User: What is the target, and where does the binder sit?

Advisor: It is a DNA-binding protein from Actinomycetes, or possibly one domain of it. The site is a largely helical patch with exposed aromatic side chains, bordered by lysines and arginines. A 93-residue minibinder meets it with its second and third helices. All structures and binding outcomes here are computed predictions, not measurements.

User: Here is the target: MNDTDDAFLQAKALEALTGIPEATWRWWAHIGSGPESFKMGRRRVWRRSVVLAWIAEQERRTARGEKVA

And the starting binder: SKKKKKLVKKLVKKFRKFLIRAAKLVVARYVKKGVDAVQRAGNRVFPRAMKEFKKELRAIGVSPDDLADEQDELAAAFAAALKKNLKKALAAS

Co-folded model of the target and the binder:
Amino acid sequence: MNDTDDAFLQAKALEALTGIPEATWRWWAHIGSGPESFKMGRRRVWRRSVVLAWIAEQERRTARGEKVA
Amino acid sequence: SKKKKKLVKKLVKKFRKFLIRAAKLVVARYVKKGVDAVQRAGNRVFPRAMKEFKKELRAIGVSPDDLADEQDELAAAFAAALKKNLKKALAAS
């Protein structure tokens, strides 16, 4: 349960959310990496839920270190 | 204004050329270490270059947020140049 709070984020918002530079999100979009994006008018956007799911998958695939309870 | 638009077009053209050259150098330096190494180098090089582009925009009174489309197109140009040069380098080896 979580769908009414979805939003469309631009690259600057992705940097604010993650610390990863906005330029990196843009360049990943063009090499087929990172979360799915599309053009809304002239602006590239990412659906917030898609970004969060992508982040969770990176964590699942690549996590190291001790998990805490 | 017309003068500011002309300056922006000039700056975008300058940085597009810079990015294409940077992509060639990244591939030349890292292709022997593999495609992942080229991508990791791109992750370092592209944000640094775009930081300089944004600095130059601010210097002429232009907010980078007003040029989201141009920043996307510069990212596309860098990615395309990396792919092109990577294809050439792999075919030659």

The first round changes the binder by G42→I and F46→M. G42 grazes target W27, and F46 rests against target A23 and W27. Which way does affinity move?

Advisor: Sharply downward, by prediction, so the start remains the current lead. No reliable bound arrangement emerges. Isoleucine may crowd W27, or methionine may replace the aromatic ring poorly, but the two effects cannot be separated.

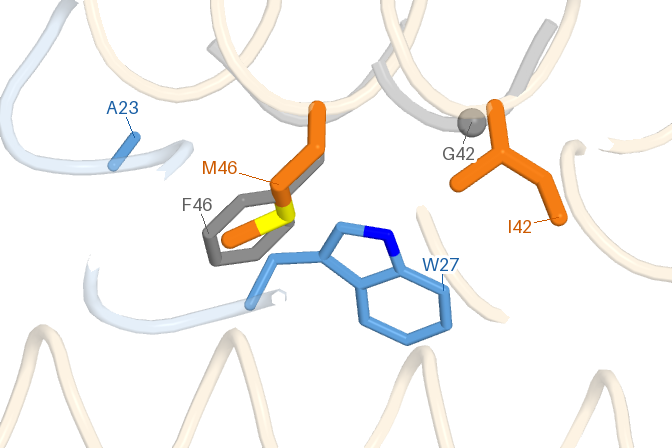
Binder G42→I and F46→M beside target A23 and W27, with old side chains gray, new ones orange and target residues blue. The close-ups each come from a single predicted structure, whose polar contacts are dashed; the text counts only contacts that most of the models share.

User: Binder Q39 brushes target W27, I31 and S33, while binder D69 forms salt bridges with target K39 and R42. Do Q39→H and D69→E strengthen binding?

Advisor: Yes, predicted binding strengthens, and this becomes the current lead. H39 only skims W27, E69 keeps just the R42 bridge, and binder K83 loses a hydrogen bond to the backbone of target H30. These contacts do not explain the gain.

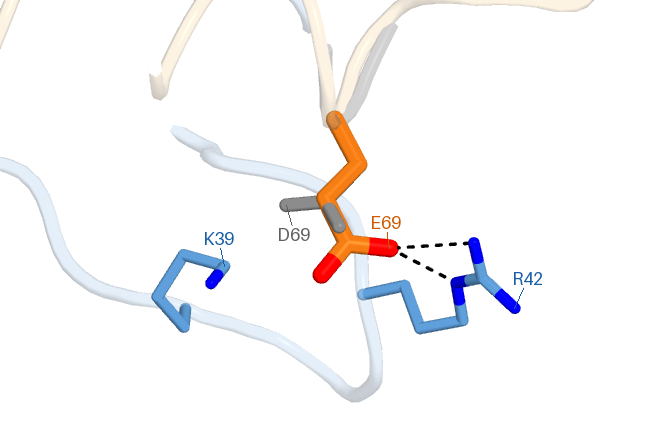
Binder D69→E with target K39 and R42.

User: Binder E69 pairs with target R42, and binder A79 lies against target W27 and H30. Do E69→Y and A79→R leave binding intact?

Advisor: No, they severely impair modelled binding, leaving no dependable pose. Tyrosine removes a charge suited to R42, and arginine may be too long for alanine's niche. Either could be responsible.

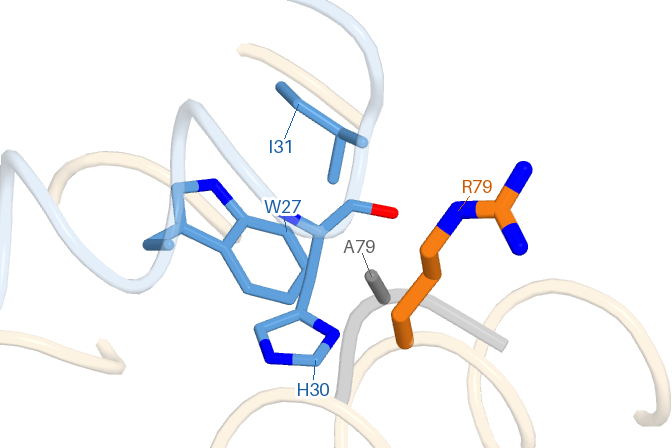
Binder A79→R with target W27, H30 and I31.

User: On the binder's third helix, A76 touches target H30 and F78 touches target W27. Is a variant with A76→H and F78→Y worse than the current lead?

Advisor: Yes, it is predicted to be worse. H76 adds a hydrogen bond to H30 and Y78 still meets W27, but binder N43 loses its bond to target W28 and leans on W27. The larger side chains may shift the fit.

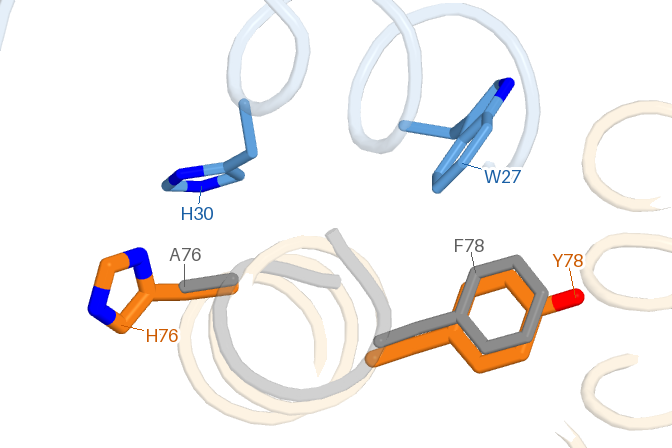
Binder A76→H and F78→Y with target W27 and H30.

User: Where does A76→T alone, at that same contact with target H30, send affinity?

Advisor: Steeply downward in the prediction, with no trustworthy pose. Threonine branches close to the backbone and suits helices less well than alanine, which may disturb the close approach to H30.

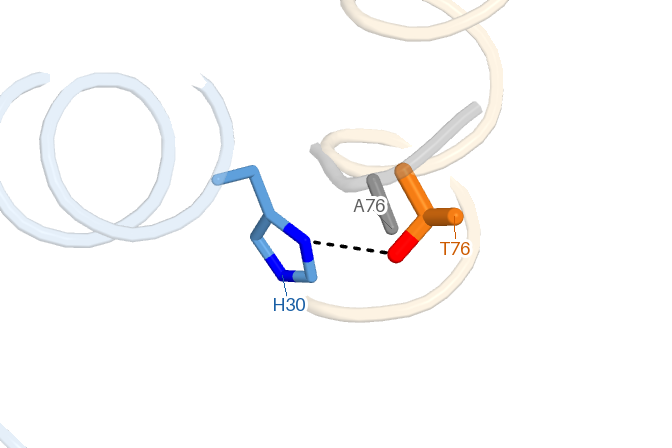
Binder A76→T next to target H30.

User: Binder G42 scarcely reaches target W27, and binder A68 rests on target R43. Do G42→W and A68→D make binding stronger?

Advisor: No, computed binding gets weaker. W42 lies against W27, while D68 bridges to target R26 and bonds to the backbone of target R44. Binder K83 regains its bond to target H30, but binder D72 loses its packing there. The added contacts may come at the cost of overall fit.

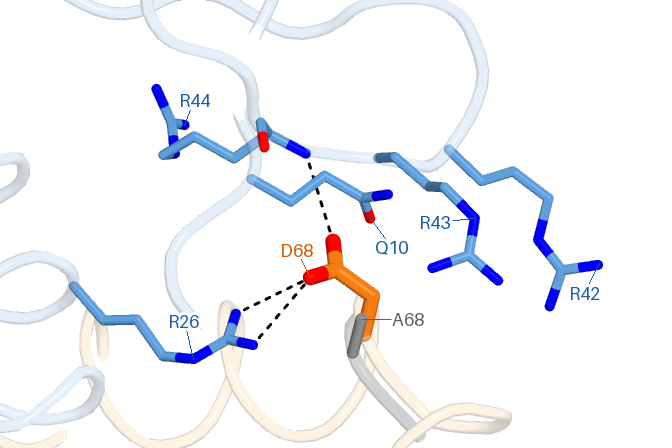
Binder A68→D among target R26, R43 and R44.

User: Binder N43 hydrogen-bonds to target W27 and W28, and binder F46 covers target A23 and W27. Does binding survive N43→H with F46→L?

Advisor: Yes, predicted binding is essentially untouched, and the current lead stays. H43 contacts both tryptophans and keeps the bond to W27, while L46 reaches only W27. A polar group at 43 and a hydrophobic one at 46 apparently preserve enough.

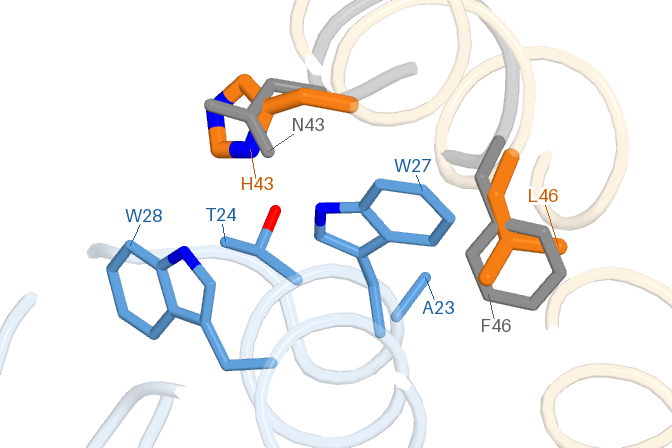
Binder N43→H and F46→L with target A23, W27 and W28.

User: A79→G removes the binder methyl group that meets target W27 and H30. Is that variant worse?

Advisor: Yes, it is predicted to be far worse. G79 merely grazes target I31, and binder D72 loses its packing and backbone hydrogen bond with H30. Glycine probably leaves a gap and loosens the helix.

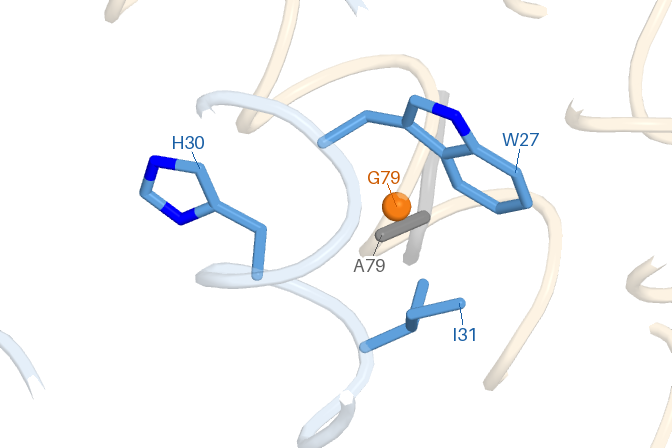
Binder A79→G with target W27, H30 and I31.

User: Binder D72 hydrogen-bonds to target H30 and forms a salt bridge with target R44. Which way does D72→Y shift affinity?

Advisor: Downward; a large drop is expected, and no convincing complex emerges. The short acid serves both partners at once, which a bulky, neutral ring probably cannot do.

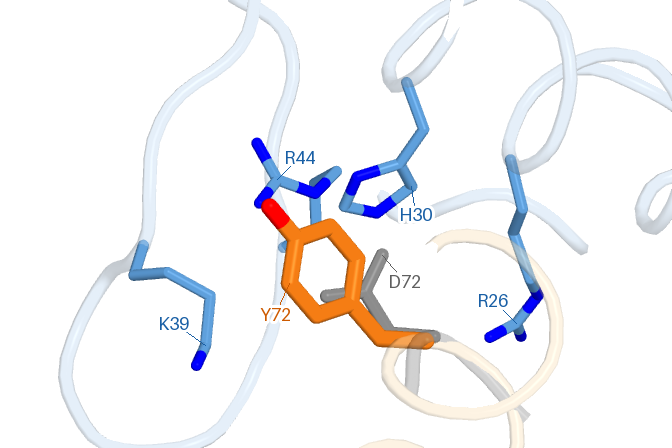
Binder D72→Y laid onto the earlier design's pose, near target R26, H30, K39 and R44.

User: Binder L82, further along the third helix, leans on target W27. Does L82→V strengthen binding?

Advisor: Yes, modelled binding improves, and V82 joins H39 and E69 in the current lead. Valine still contacts W27, and binder H39 now settles against that ring too. The shorter side chain may let both helices close around it.

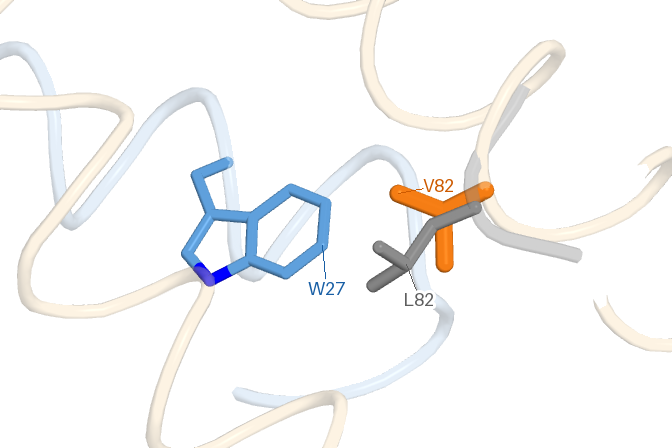
Binder L82→V beside target W27.

User: K3, on the binder's first helix, has no lasting target contact. Does K3→L leave binding intact?

Advisor: Yes, predicted binding is essentially unchanged, presumably because leucine also stays clear of the target. The change is not kept.

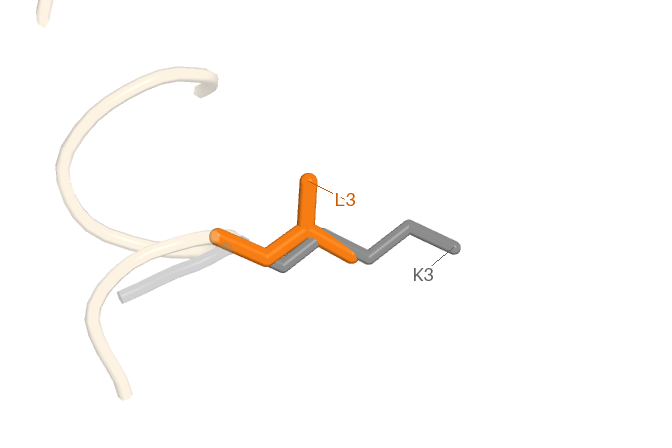
Binder K3→L, with no target residue close enough to draw.

User: In the current lead, E69 lies against target R42. Is the E69→D variant worse?

Advisor: No, the two are comparable in the prediction, so E69 stays. D69 makes salt bridges to target R42 and R43. Exposed charge pairs often gain little over contact with water, which may be why these add nothing clear.

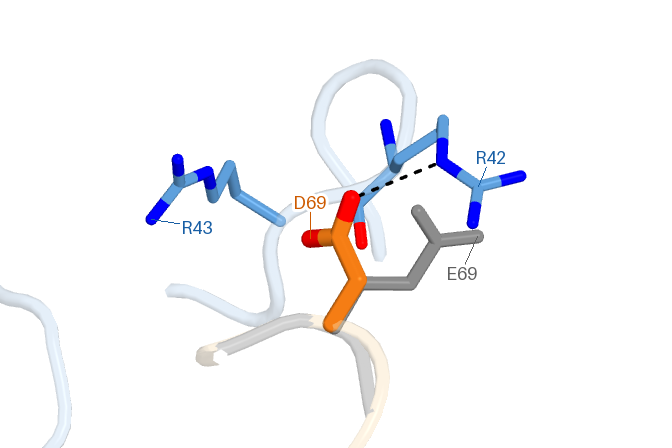
Binder E69→D with target R42 and R43.

User: Binder G42 still only skims target W27. How does G42→W by itself move affinity?

Advisor: Far downward, as computed, with no credible pose. Every variant enlarging this position has fared worse, suggesting that the second helix has little room beside W27.

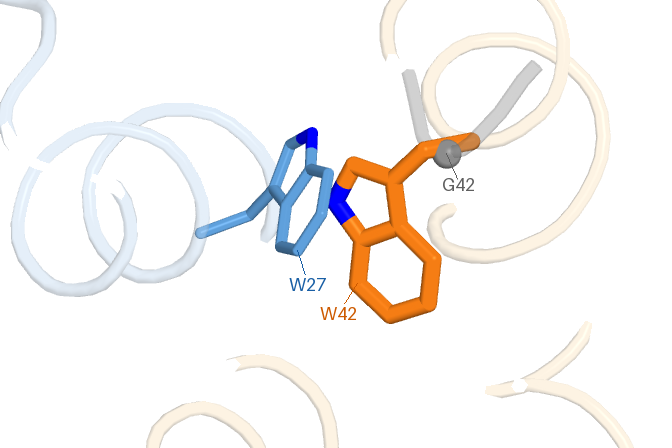
Binder G42→W laid onto the earlier design's pose, beside target W27.

User: Binder A68 contacts target R43. Does A68→E tighten binding?

Advisor: No, predicted binding stays about the same, and alanine remains. E68 forms a salt bridge with target R26 but also approaches target E22, while binder D65 no longer sits near that acid. The attractions and repulsions may roughly balance.

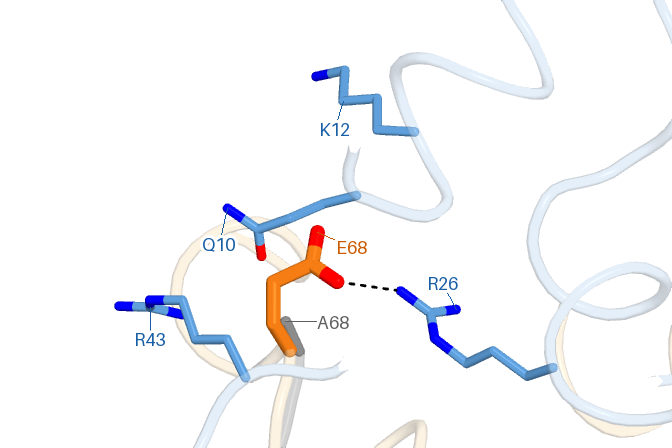
Binder A68→E with target Q10, K12, R26 and R43.

User: Binder N43 bonds to target W27 and W28, and binder V82 touches W27. Does binding hold up under N43→L and V82→L?

Advisor: No, modelled binding is greatly impaired. L43 contacts target T24 and both tryptophans without hydrogen bonds. L82 still meets W27, but binder H39 loses its packing there. Restoring L82 undoes an earlier gain, and losing the polar bonds at 43 plausibly adds to the cost.

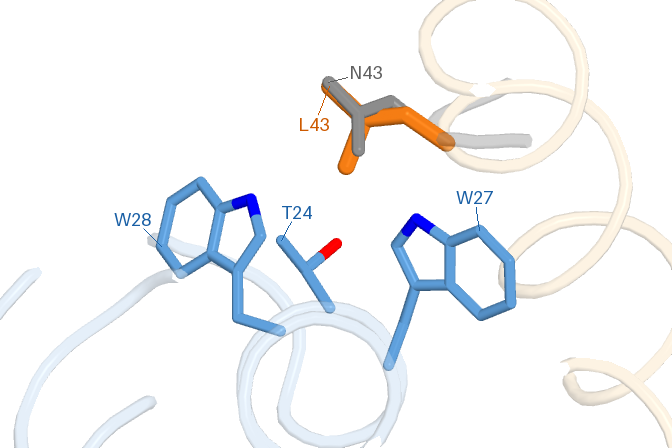
Binder N43→L with target T24, W27 and W28.

User: K54, on the binder's second helix, forms a salt bridge with target E22. Is K54→H worse than the current lead?

Advisor: No, they are predicted to be comparable, and lysine stays. Histidine hardly reaches E22, so that bridge seems to contribute little.

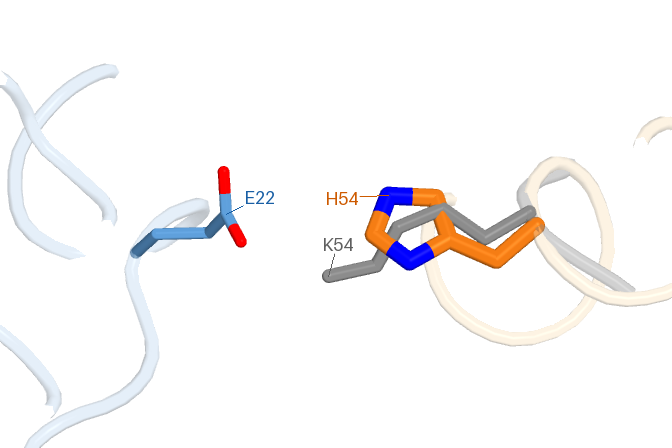
Binder K54→H near target E22.

User: Binder A79 sits against target W27 and H30. In which direction does A79→V take affinity?

Advisor: Neither; affinity is expected to be about unchanged, and alanine is retained. Valine adds contact with target I31. However, binder H39 loses its packing on W27, and binder N43 trades its bonds to both tryptophans for packing on W27. Those gains and losses may cancel.

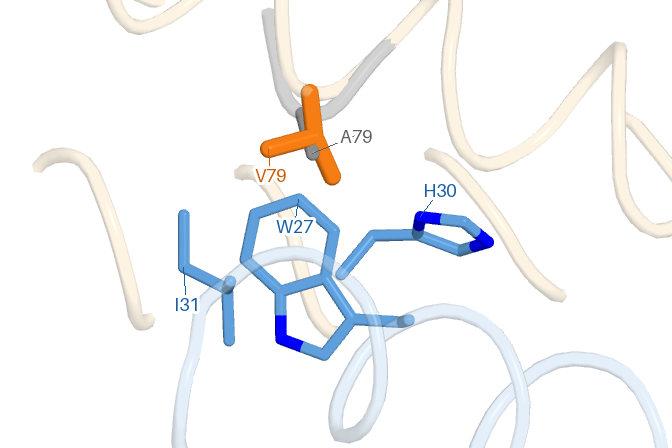
Binder A79→V with target W27, H30 and I31.

User: Binder A68 touches target R43, and binder Q71 lies along target R26 and hydrogen-bonds to it. Do A68→D and Q71→M strengthen binding?

Advisor: No, computed binding stays about level, and neither is kept. D68 bonds to target Q10 and bridges to R26, M71 retains only the packing on R26, and binder D72 loses its packing on target H30. The new polar contacts may offset those losses.

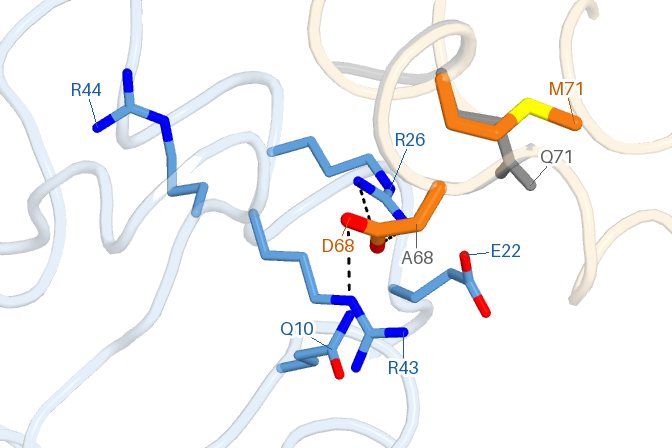
Binder A68→D and Q71→M with target Q10, R26 and R43.

User: Binder E69 rests on target R42, and binder Q71 bonds to target R26. Do E69→V and Q71→E leave binding intact?

Advisor: Yes, it is predicted to be essentially untouched, so the current lead stands. V69 still meets R42. E71 bridges to R26 but sits near target E22, and binder K54 comes close to R26. Those like-charge encounters may cancel the new attraction.

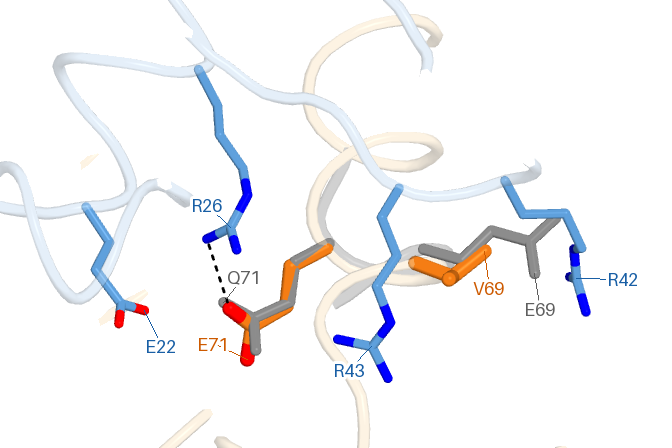
Binder E69→V and Q71→E with target E22, R26 and R42.

User: Which design comes out best overall?

Advisor: The one carrying Q39→H, D69→E and L82→V. It has a confidently modelled interface and is predicted to bind far better than the start.

Its sequence is: SKKKKKLVKKLVKKFRKFLIRAAKLVVARYVKKGVDAVHRAGNRVFPRAMKEFKKELRAIGVSPDDLAEEQDELAAAFAAAVKKNLKKALAAS

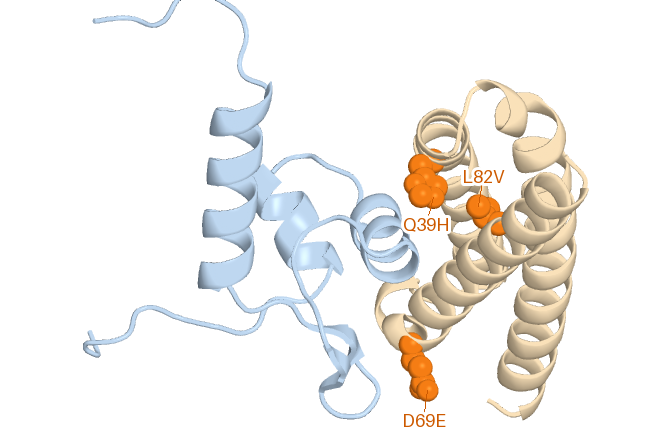
The whole final complex, with the target pale blue, the binder pale orange and side chains that differ from the start as orange spheres.

User: What does this target want from a binder?

Advisor: The predictions favor a snug enclosure of target W27 by binder H39, F46, F78, A79 and V82, with valine preferred to leucine at 82. Binder position 43 appears to need a hydrogen-bonding side chain facing target W27 and W28, such as asparagine or histidine. Binder D72 supplies a short acid linking target H30 and R44.

Where the helices approach the target closely, the predictions favor small binder residues: glycine at 42, alanine at 76, and alanine or valine at 79. Binder positions 54, 68, 69 and 71 face charged target residues and tolerate more variety, though extra salt bridges there bring no clear predicted gain. The changes to avoid are bulk at 42, threonine at 76, glycine at 79 and tyrosine at 72, and probably also leucine at 43 and arginine at 79.